# Changing a minibinder against a Sneathiella DUF1801 protein

The target, a DUF1801 domain-containing protein from Sneathiella: MPQYQIENLDIAALYQSYPQNVRHQLLSIRHTIFELSDSSDEIGDIHETLKWGYPSYETKRPKTGTPIRLQWLPKKSQYGVFVHCQTDLIARFRQDHPEQEVDKNRGILFSEKADCPKETIQNFLYQALTYHKSKDNHLSLK

The starting design, an 83-residue minibinder: GEEKVREMKEKAREVLPLILEADKVEDPGDLLDRFEKAYDVGEMAKDLGVIEAYNFMENLSKQPPQKSQLKQLAEFLRSIINQ

Predicted complex (target, then binder):
């Protein structure tokens, strides 16, 4: 039974245009974003839009975090999870995961053919989605 | 308040040189980062009731960043600075 259906047809078409594994991984990350919002009182409602040509996920009512972009990078054979470069989210992530390739202060990168580590990405997403609530954003599974 | 207007102008002054220098930017991620910083000024303008400035940035953000937009963006930031 599909949860969190994509209501914006342009976004749906964009995901359909991606290679199969990229689409699968980015849709899995998308699903996690919505699940975190549903399962945590600290995260506002998720608003899905296209921003700068990419699927963007913002928190509203209340605005609790910073926007998340999900991107395919065909020239690099990569996909990634991106945030505003002025946050310290990538700096924090690099401290905990120094082996993971990042894109400066704006993104976490994965090979097109690799699975993203689910727990690692869930923790990062939680920190982004609660970015404006607390300086010590830790995933709380309740 | 006057403090929030000052903050908006200060942000616009910070971002303007990044837009003026962006013609030389080759990394699409770096270009997008600069456009996102300009978008932040539009959001501050919305919070201050300057809806036309926000609508300009919102409409601009519907497309991928393009260097052809840099002149408009610089003009926008200058207009905010000179409010």
């Amino acid at each position: 039974m599909p949860q969190y259906q994509i209501e914006n047809l342009d976004i749906a078409a964009l995901y359909q245009s991606y290679p199969q594994n990229v689409r699968h991984q980015l849709l899995s990350i998308r699903h996690t974003i919505f699940e975190l919002s549903d399962s945590s009182d600290e995260i506002g409602d998720i608003h899905e839009t296209l921003k700068w040509g990419y699927p963007s996920y913002e928190t509203k009512r209340p605005k609790t975090g910073t926007p998340i972009r999900l991107q395919w990078l065909p020239k690099k054979s990569q996909y990634g999870v991106f945030v505003h470069c002025q946050t310290d989210l990538i700096a924090r992530f690099r401290q905990d995961h120094p082996e993971q390739e990042v894109d400066k202060n704006r993104g976490i990168l994965f090979s097109e053919k690799a699975d993203c580590p689910k727990e690692t990405i869930q923790n990062f997403l939680y920190q982004a989605l609660t970015y404006h609530k607390s300086k010590d954003n830790h995933l709380s599974l309740k | 308040g006057e403090e929030k207007v000052r903050e908006m102008k200060e942000k616009a002054r910070e971002v303007l040189p990044l837009i003026l220098e962006a013609d030389k930017v080759e990394d699409p991620g770096d270009l997008l980062d600069r456009f996102e910083k300009a978008y932040d000024v539009g959001e501050m303008a919305k919070d201050l009731g300057v809806i036309e400035a926000y609508n300009f940035m919102e409409n601009l953000s519907k497309q991928p960043p393009q260097k052809s937009q840099l002149k408009q963006l610089a003009e926008f930031l200058r207009s905010i600075i000179n409010q």

The target's site combines strand residues, including Lys51, Tyr54 and Arg69, with loops carrying Trp52, Gly53, His84, Cys85, Gln86, Lys104 and Arg106. The binder meets it mainly through helix 2.

Every structure and binding effect described here is computed, not measured. Each candidate makes one change to the working design, the best binder so far.

1. E14A shortens the binder's Glu14, in helix 1, which grazes the target's Gln86. Is this candidate expected to keep, gain or lose binding? Result: likely to lose binding, so the starting design stays. Ala14 has no steady contact with the target. So faint an original contact hardly explains the loss, though removing negative charge may matter against a site rich in lysine and arginine.

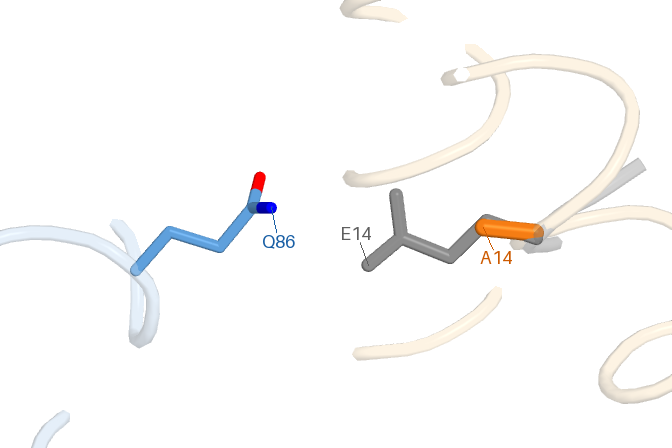
E14A near target Gln86, with the old side chain gray, the new one orange and target residues blue. The close-ups each come from a single predicted structure, whose polar contacts are dashed; some don't hold up in repeat predictions, and the text doesn't count them.

2. K37M replaces the binder's Lys37, in helix 2, which rests against the target's Gln86. True or false: this candidate would outperform the working design? Result: true, it is predicted to bind better, and K37M is carried forward. Met37 lies against both Cys85 and Gln86 of the target, and binder Glu14 gains a hydrogen bond to that glutamine. A flexible, uncharged side chain probably fits this loop better.

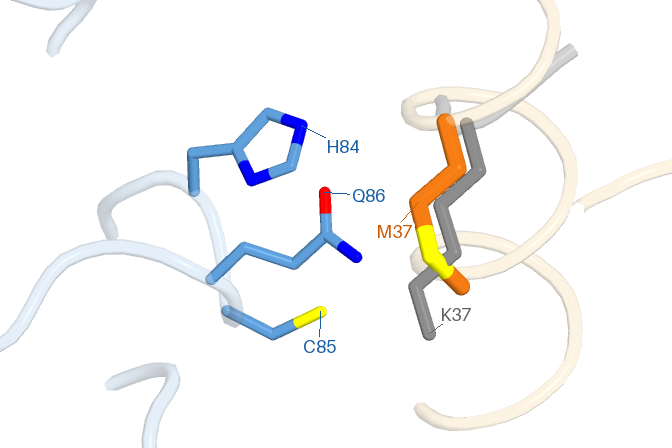
K37M beside target His84, Cys85 and Gln86.

3. D33N neutralizes the binder's Asp33, in helix 2, which touches target Cys85 and forms a salt bridge with target Arg106. Is that a gain or a loss for binding? Result: a predicted loss, so Asp33 stays. Asn33 still touches Cys85, but the salt bridge goes, as does binder Leu32's contact with target Tyr54. Asparagine is nearly aspartate's size, which points to charge as the cause.

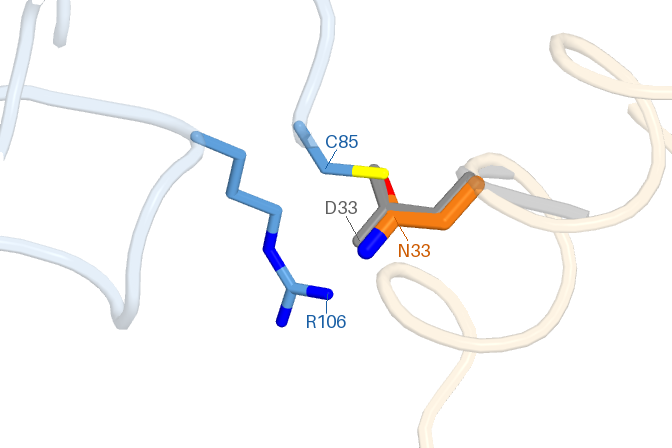
D33N beside target Cys85 and Arg106.

4. E36Y replaces the binder's Glu36, in helix 2, which forms a salt bridge with target Arg69 and leans on target His84. Should binding hold, rise or fall? Result: it is expected to hold, and Glu36 stays. Tyr36 lies against target Trp52 and Arg69, while binder Glu58 gains a salt bridge to target Lys51. The new contacts may offset the lost ones.

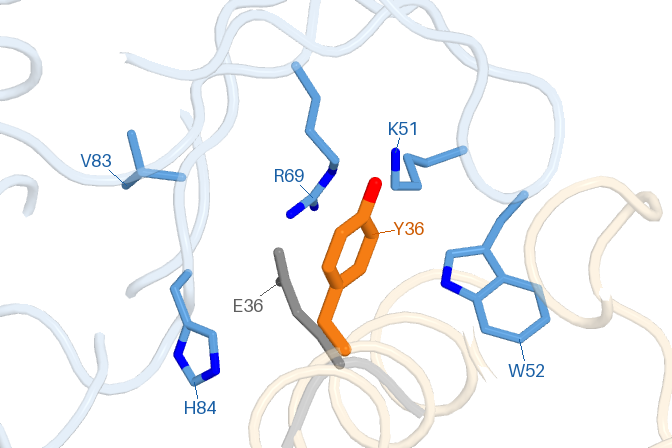
E36Y among target Trp52, Arg69 and His84.

5. D33W puts a bulky ring in place of the binder's Asp33, the partner of target Cys85 and Arg106. True or false: this would beat the working design? Result: false, it is predicted to bind far worse. Trp33 touches Cys85 but cannot form the salt bridge. Binder Glu36 also loses target His84, and binder Tyr39 its hydrogen bond to target Lys51, suggesting that the bulk disturbs the helix's fit.

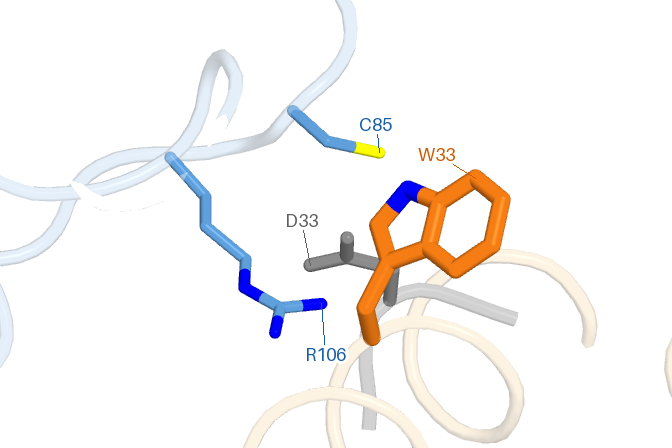
D33W beside target Cys85 and Arg106.

6. Q63K adds positive charge at the binder's Gln63, a loop residue that brushes target Trp52 and Gly53. Does binding gain or lose? Result: the prediction is a wash, and Gln63 stays. Lys63 skims the same residues, which offer its charge no acidic partner.

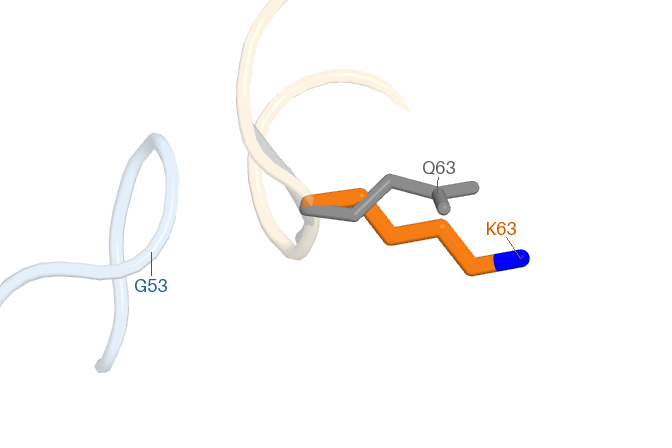
Q63K near target Gly53.

7. D33T puts a small, branched side chain where the binder's Asp33 meets target Cys85 and Arg106. Is binding expected to be kept, gained or lost? Result: likely lost, by a large margin. Thr33 touches Cys85 and even hydrogen bonds to Arg106. A neutral hydroxyl is apparently no substitute for a charged carboxylate here.

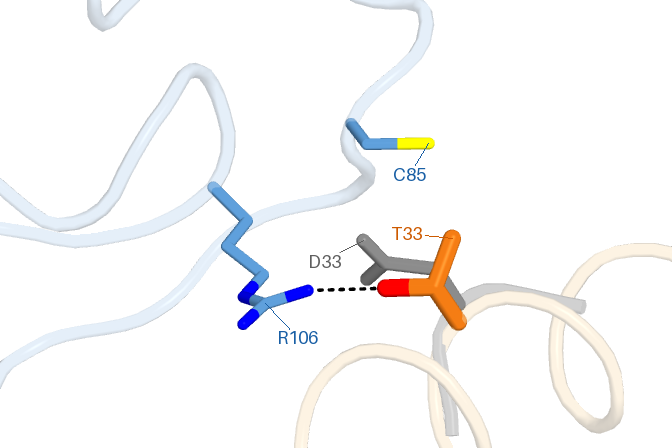
D33T beside target Cys85 and Arg106.

8. K11Y replaces the binder's Lys11, in helix 1, which hydrogen bonds to target Gln86. True or false: tyrosine would do better? Result: false, the two are predicted to tie, and Lys11 stays. Tyr11 also makes that bond and rests against target Gln86 and Leu141, while binder Tyr39 loses its hydrogen bond to target Lys51. The added contact seems to bring no net benefit.

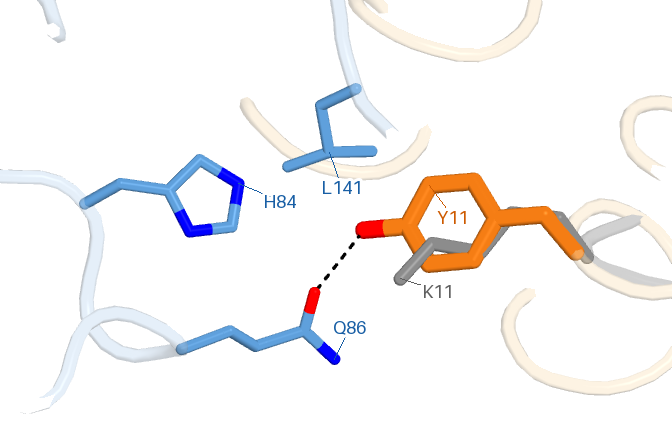
K11Y near target His84, Gln86 and Leu141.

9. D27L replaces the binder's Asp27, a loop residue that forms salt bridges with target Lys104 and Arg106. Is this a gain or a loss? Result: a loss in predicted binding, so Asp27 stays. Leu27 only just reaches Lys104, and binder Glu14 loses its hydrogen bond to target Gln86. A hydrophobic side chain probably has little to offer this positive patch.

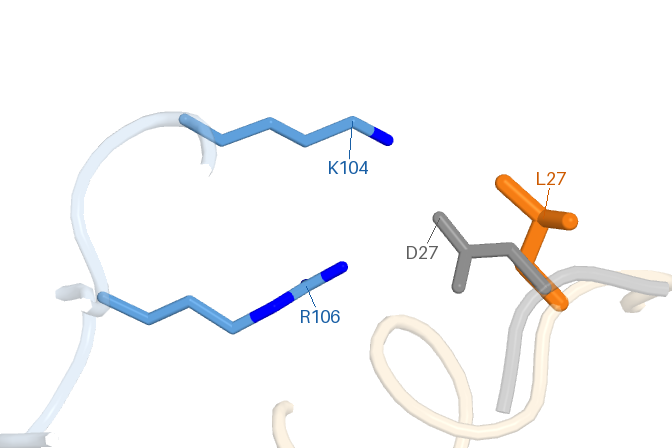
D27L near target Lys104 and Arg106.

10. L32Y enlarges the binder's Leu32, in helix 2, which nestles against target Trp52, Tyr54 and Arg69. Should binding stay level, improve or weaken? Result: it is expected to stay level, and Leu32 remains. Tyr32 has the same partners, suggesting that this surface accepts either an aliphatic or an aromatic side chain.

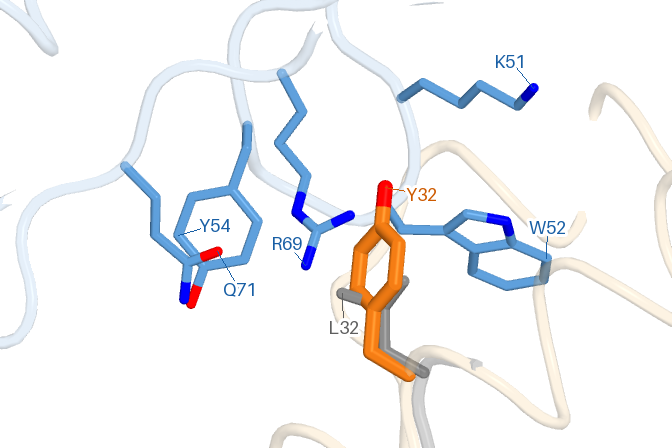
L32Y among target Trp52, Tyr54 and Arg69.

11. Q63V puts a hydrophobic residue at the binder's Gln63, on the fringe of target Trp52 and Gly53. True or false: this would outperform the working design? Result: false, the prediction is a tie, and Gln63 stays. Val63 makes the same glancing contact as glutamine and lysine, so this side chain probably contributes little.

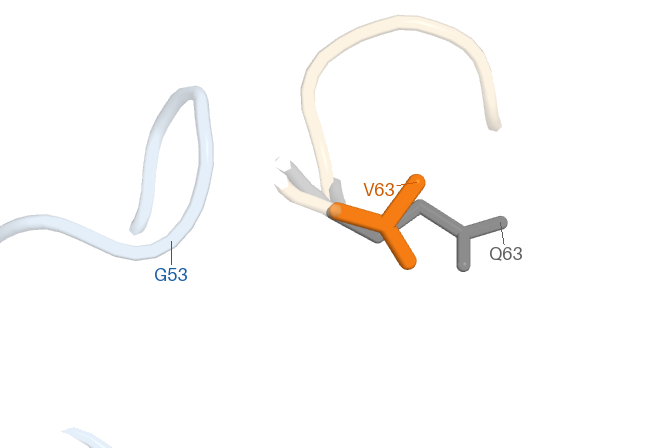
Q63V near target Gly53.

12. D33H places an imidazole ring where the binder's Asp33 touches target Cys85 and pairs with target Arg106. Gain or loss? Result: a large predicted loss of binding, and Asp33 stays. His33 retains only the Cys85 contact. Like asparagine, tryptophan and threonine, it lacks the negative charge. Asparagine may suffer least because it best preserves aspartate's shape.

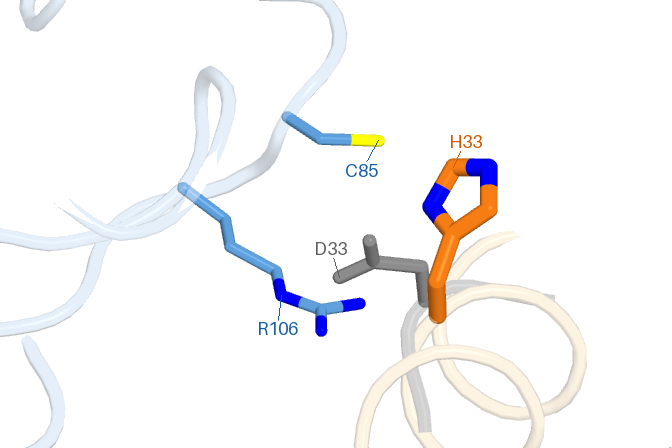
D33H beside target Cys85 and Arg106.

13. P64E replaces the binder's Pro64, a loop residue lying against target Trp52 and Gly53. Is this candidate expected to keep, gain or lose binding? Result: likely to keep it, and Pro64 stays. Glu64 instead touches and hydrogen bonds to target Tyr54, seemingly an even trade.

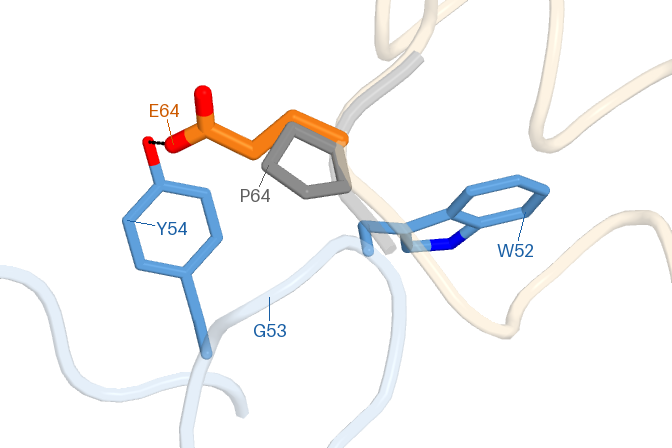
P64E near target Trp52, Gly53 and Tyr54.

14. G1N adds a side chain at the binder's N-terminal Gly1, which has no lasting contact with the target. True or false: this would beat the working design? Result: true, it is predicted to bind better, and G1N joins K37M in the working design. Asn1 has no lasting contact either, so the contacts do not explain the gain.

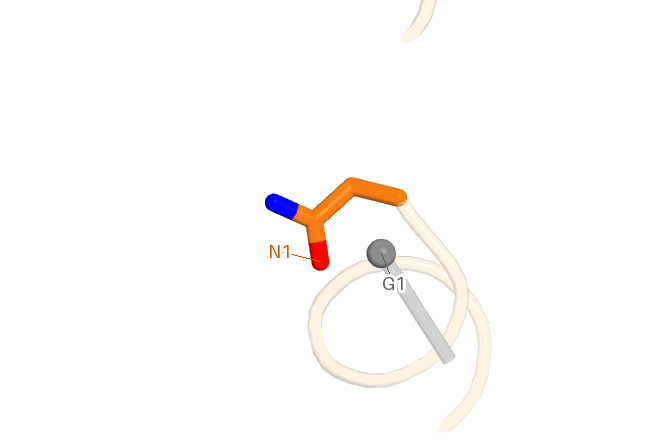
G1N, with no target residue close enough to draw.

15. D27L returns, now alongside Asn1, again removing the binder aspartate that pairs with target Lys104 and Arg106. Is it a gain or a loss in this setting? Result: a predicted loss, and the change is dropped. Leu27 merely grazes Lys104, and binder Met37 slips away from target Cys85. The salt bridges disappear in both settings, making their loss the likeliest cause.

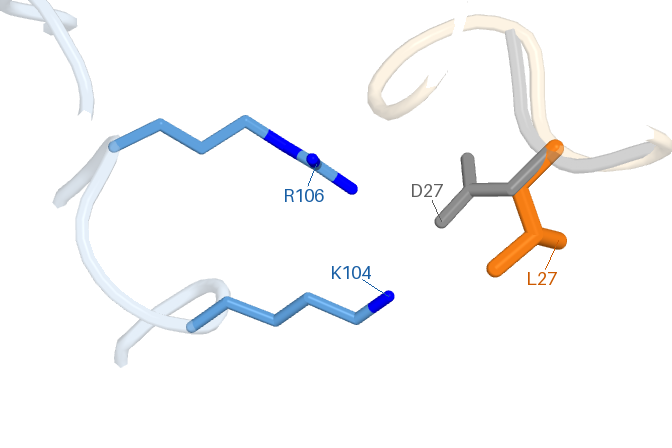
D27L beside target Lys104 and Arg106.

16. Y39F removes the hydroxyl from the binder's Tyr39, in helix 2, which lies against target Lys51 and Trp52 and hydrogen bonds to the lysine. Should binding hold, rise or fall? Result: it is expected to hold, and Tyr39 stays. Phe39 keeps the ring contacts, and binder Ser61 now touches target Lys51. The hydrogen bond looks dispensable, since it also vanishes in the ties with K11Y, L32Y, Q63V and P64E.

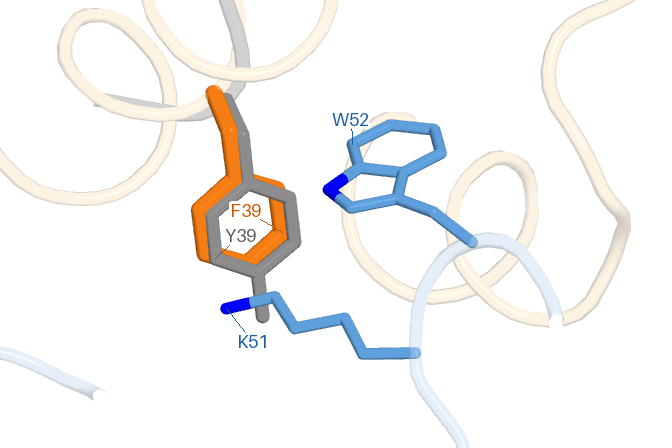
Y39F beside target Lys51 and Trp52.

17. E58V replaces the binder's Glu58, in helix 3, which lightly brushes target Lys51. True or false: valine would do better? Result: false, a tie is predicted, and the glutamate stays. Val58 makes no steady contact, though its binder neighbor Met57 now reaches target Trp52. The position is probably too peripheral to matter much.

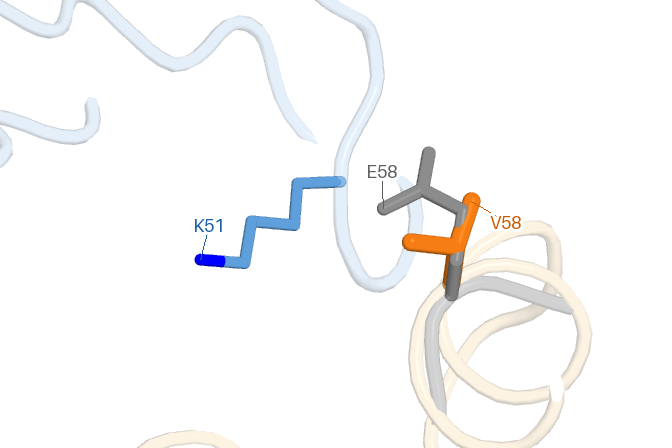
E58V near target Lys51.

18. F35Y adds a hydroxyl to the binder's Phe35, in helix 2, which sits against target Trp52. Is that a gain or a loss for binding? Result: neither, by prediction, and Phe35 stays. Tyr35 meets Trp52 as well, suggesting that the shared ring does the work.

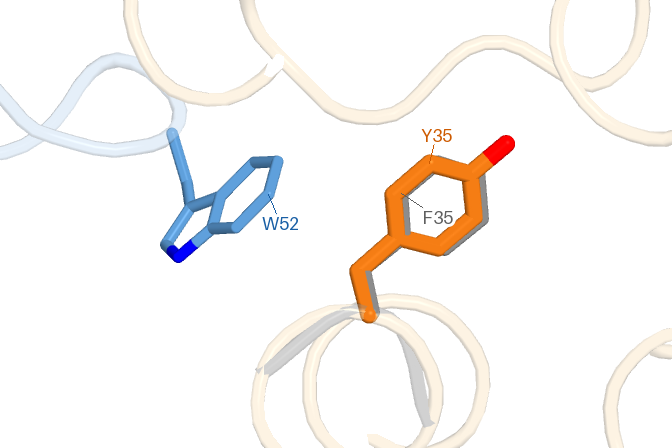
F35Y beside target Trp52.

The best design carries K37M and G1N: NEEKVREMKEKAREVLPLILEADKVEDPGDLLDRFEMAYDVGEMAKDLGVIEAYNFMENLSKQPPQKSQLKQLAEFLRSIINQ

It is predicted to bind far better than the starting design, and its interface is modelled with confidence.

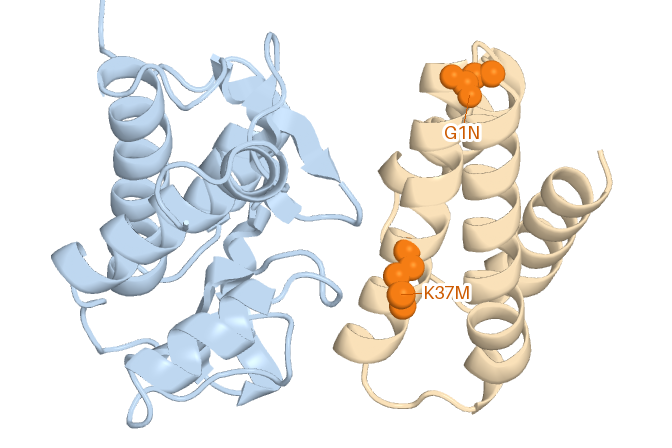
The final complex, with the target pale blue, the binder pale orange and the side chains changed by G1N and K37M as orange spheres.

So what does this target want? The predictions most clearly favor negative charge facing its Lys104 and Arg106, supplied by the binder's Asp27, Asp33 and the untested Asp30. Beside target Cys85 and Gln86, they prefer methionine to lysine at binder position 37. They also favor the binder's Glu14 over alanine and, for no evident reason, Asn1 over glycine.

Around target Trp52, the modelled interface uses large hydrophobic or aromatic binder side chains, with some freedom: leucine or tyrosine at 32, and phenylalanine or tyrosine at 35 and 39. Binder Ser61 adds a backbone hydrogen bond there, and position 36 can meet target Arg69 with glutamate or tyrosine. The changes tried at binder positions 11, 58, 63 and 64 make little predicted difference. The main thing to avoid is giving up the charge at binder position 27 or 33, especially for a bulky or branched side chain at 33.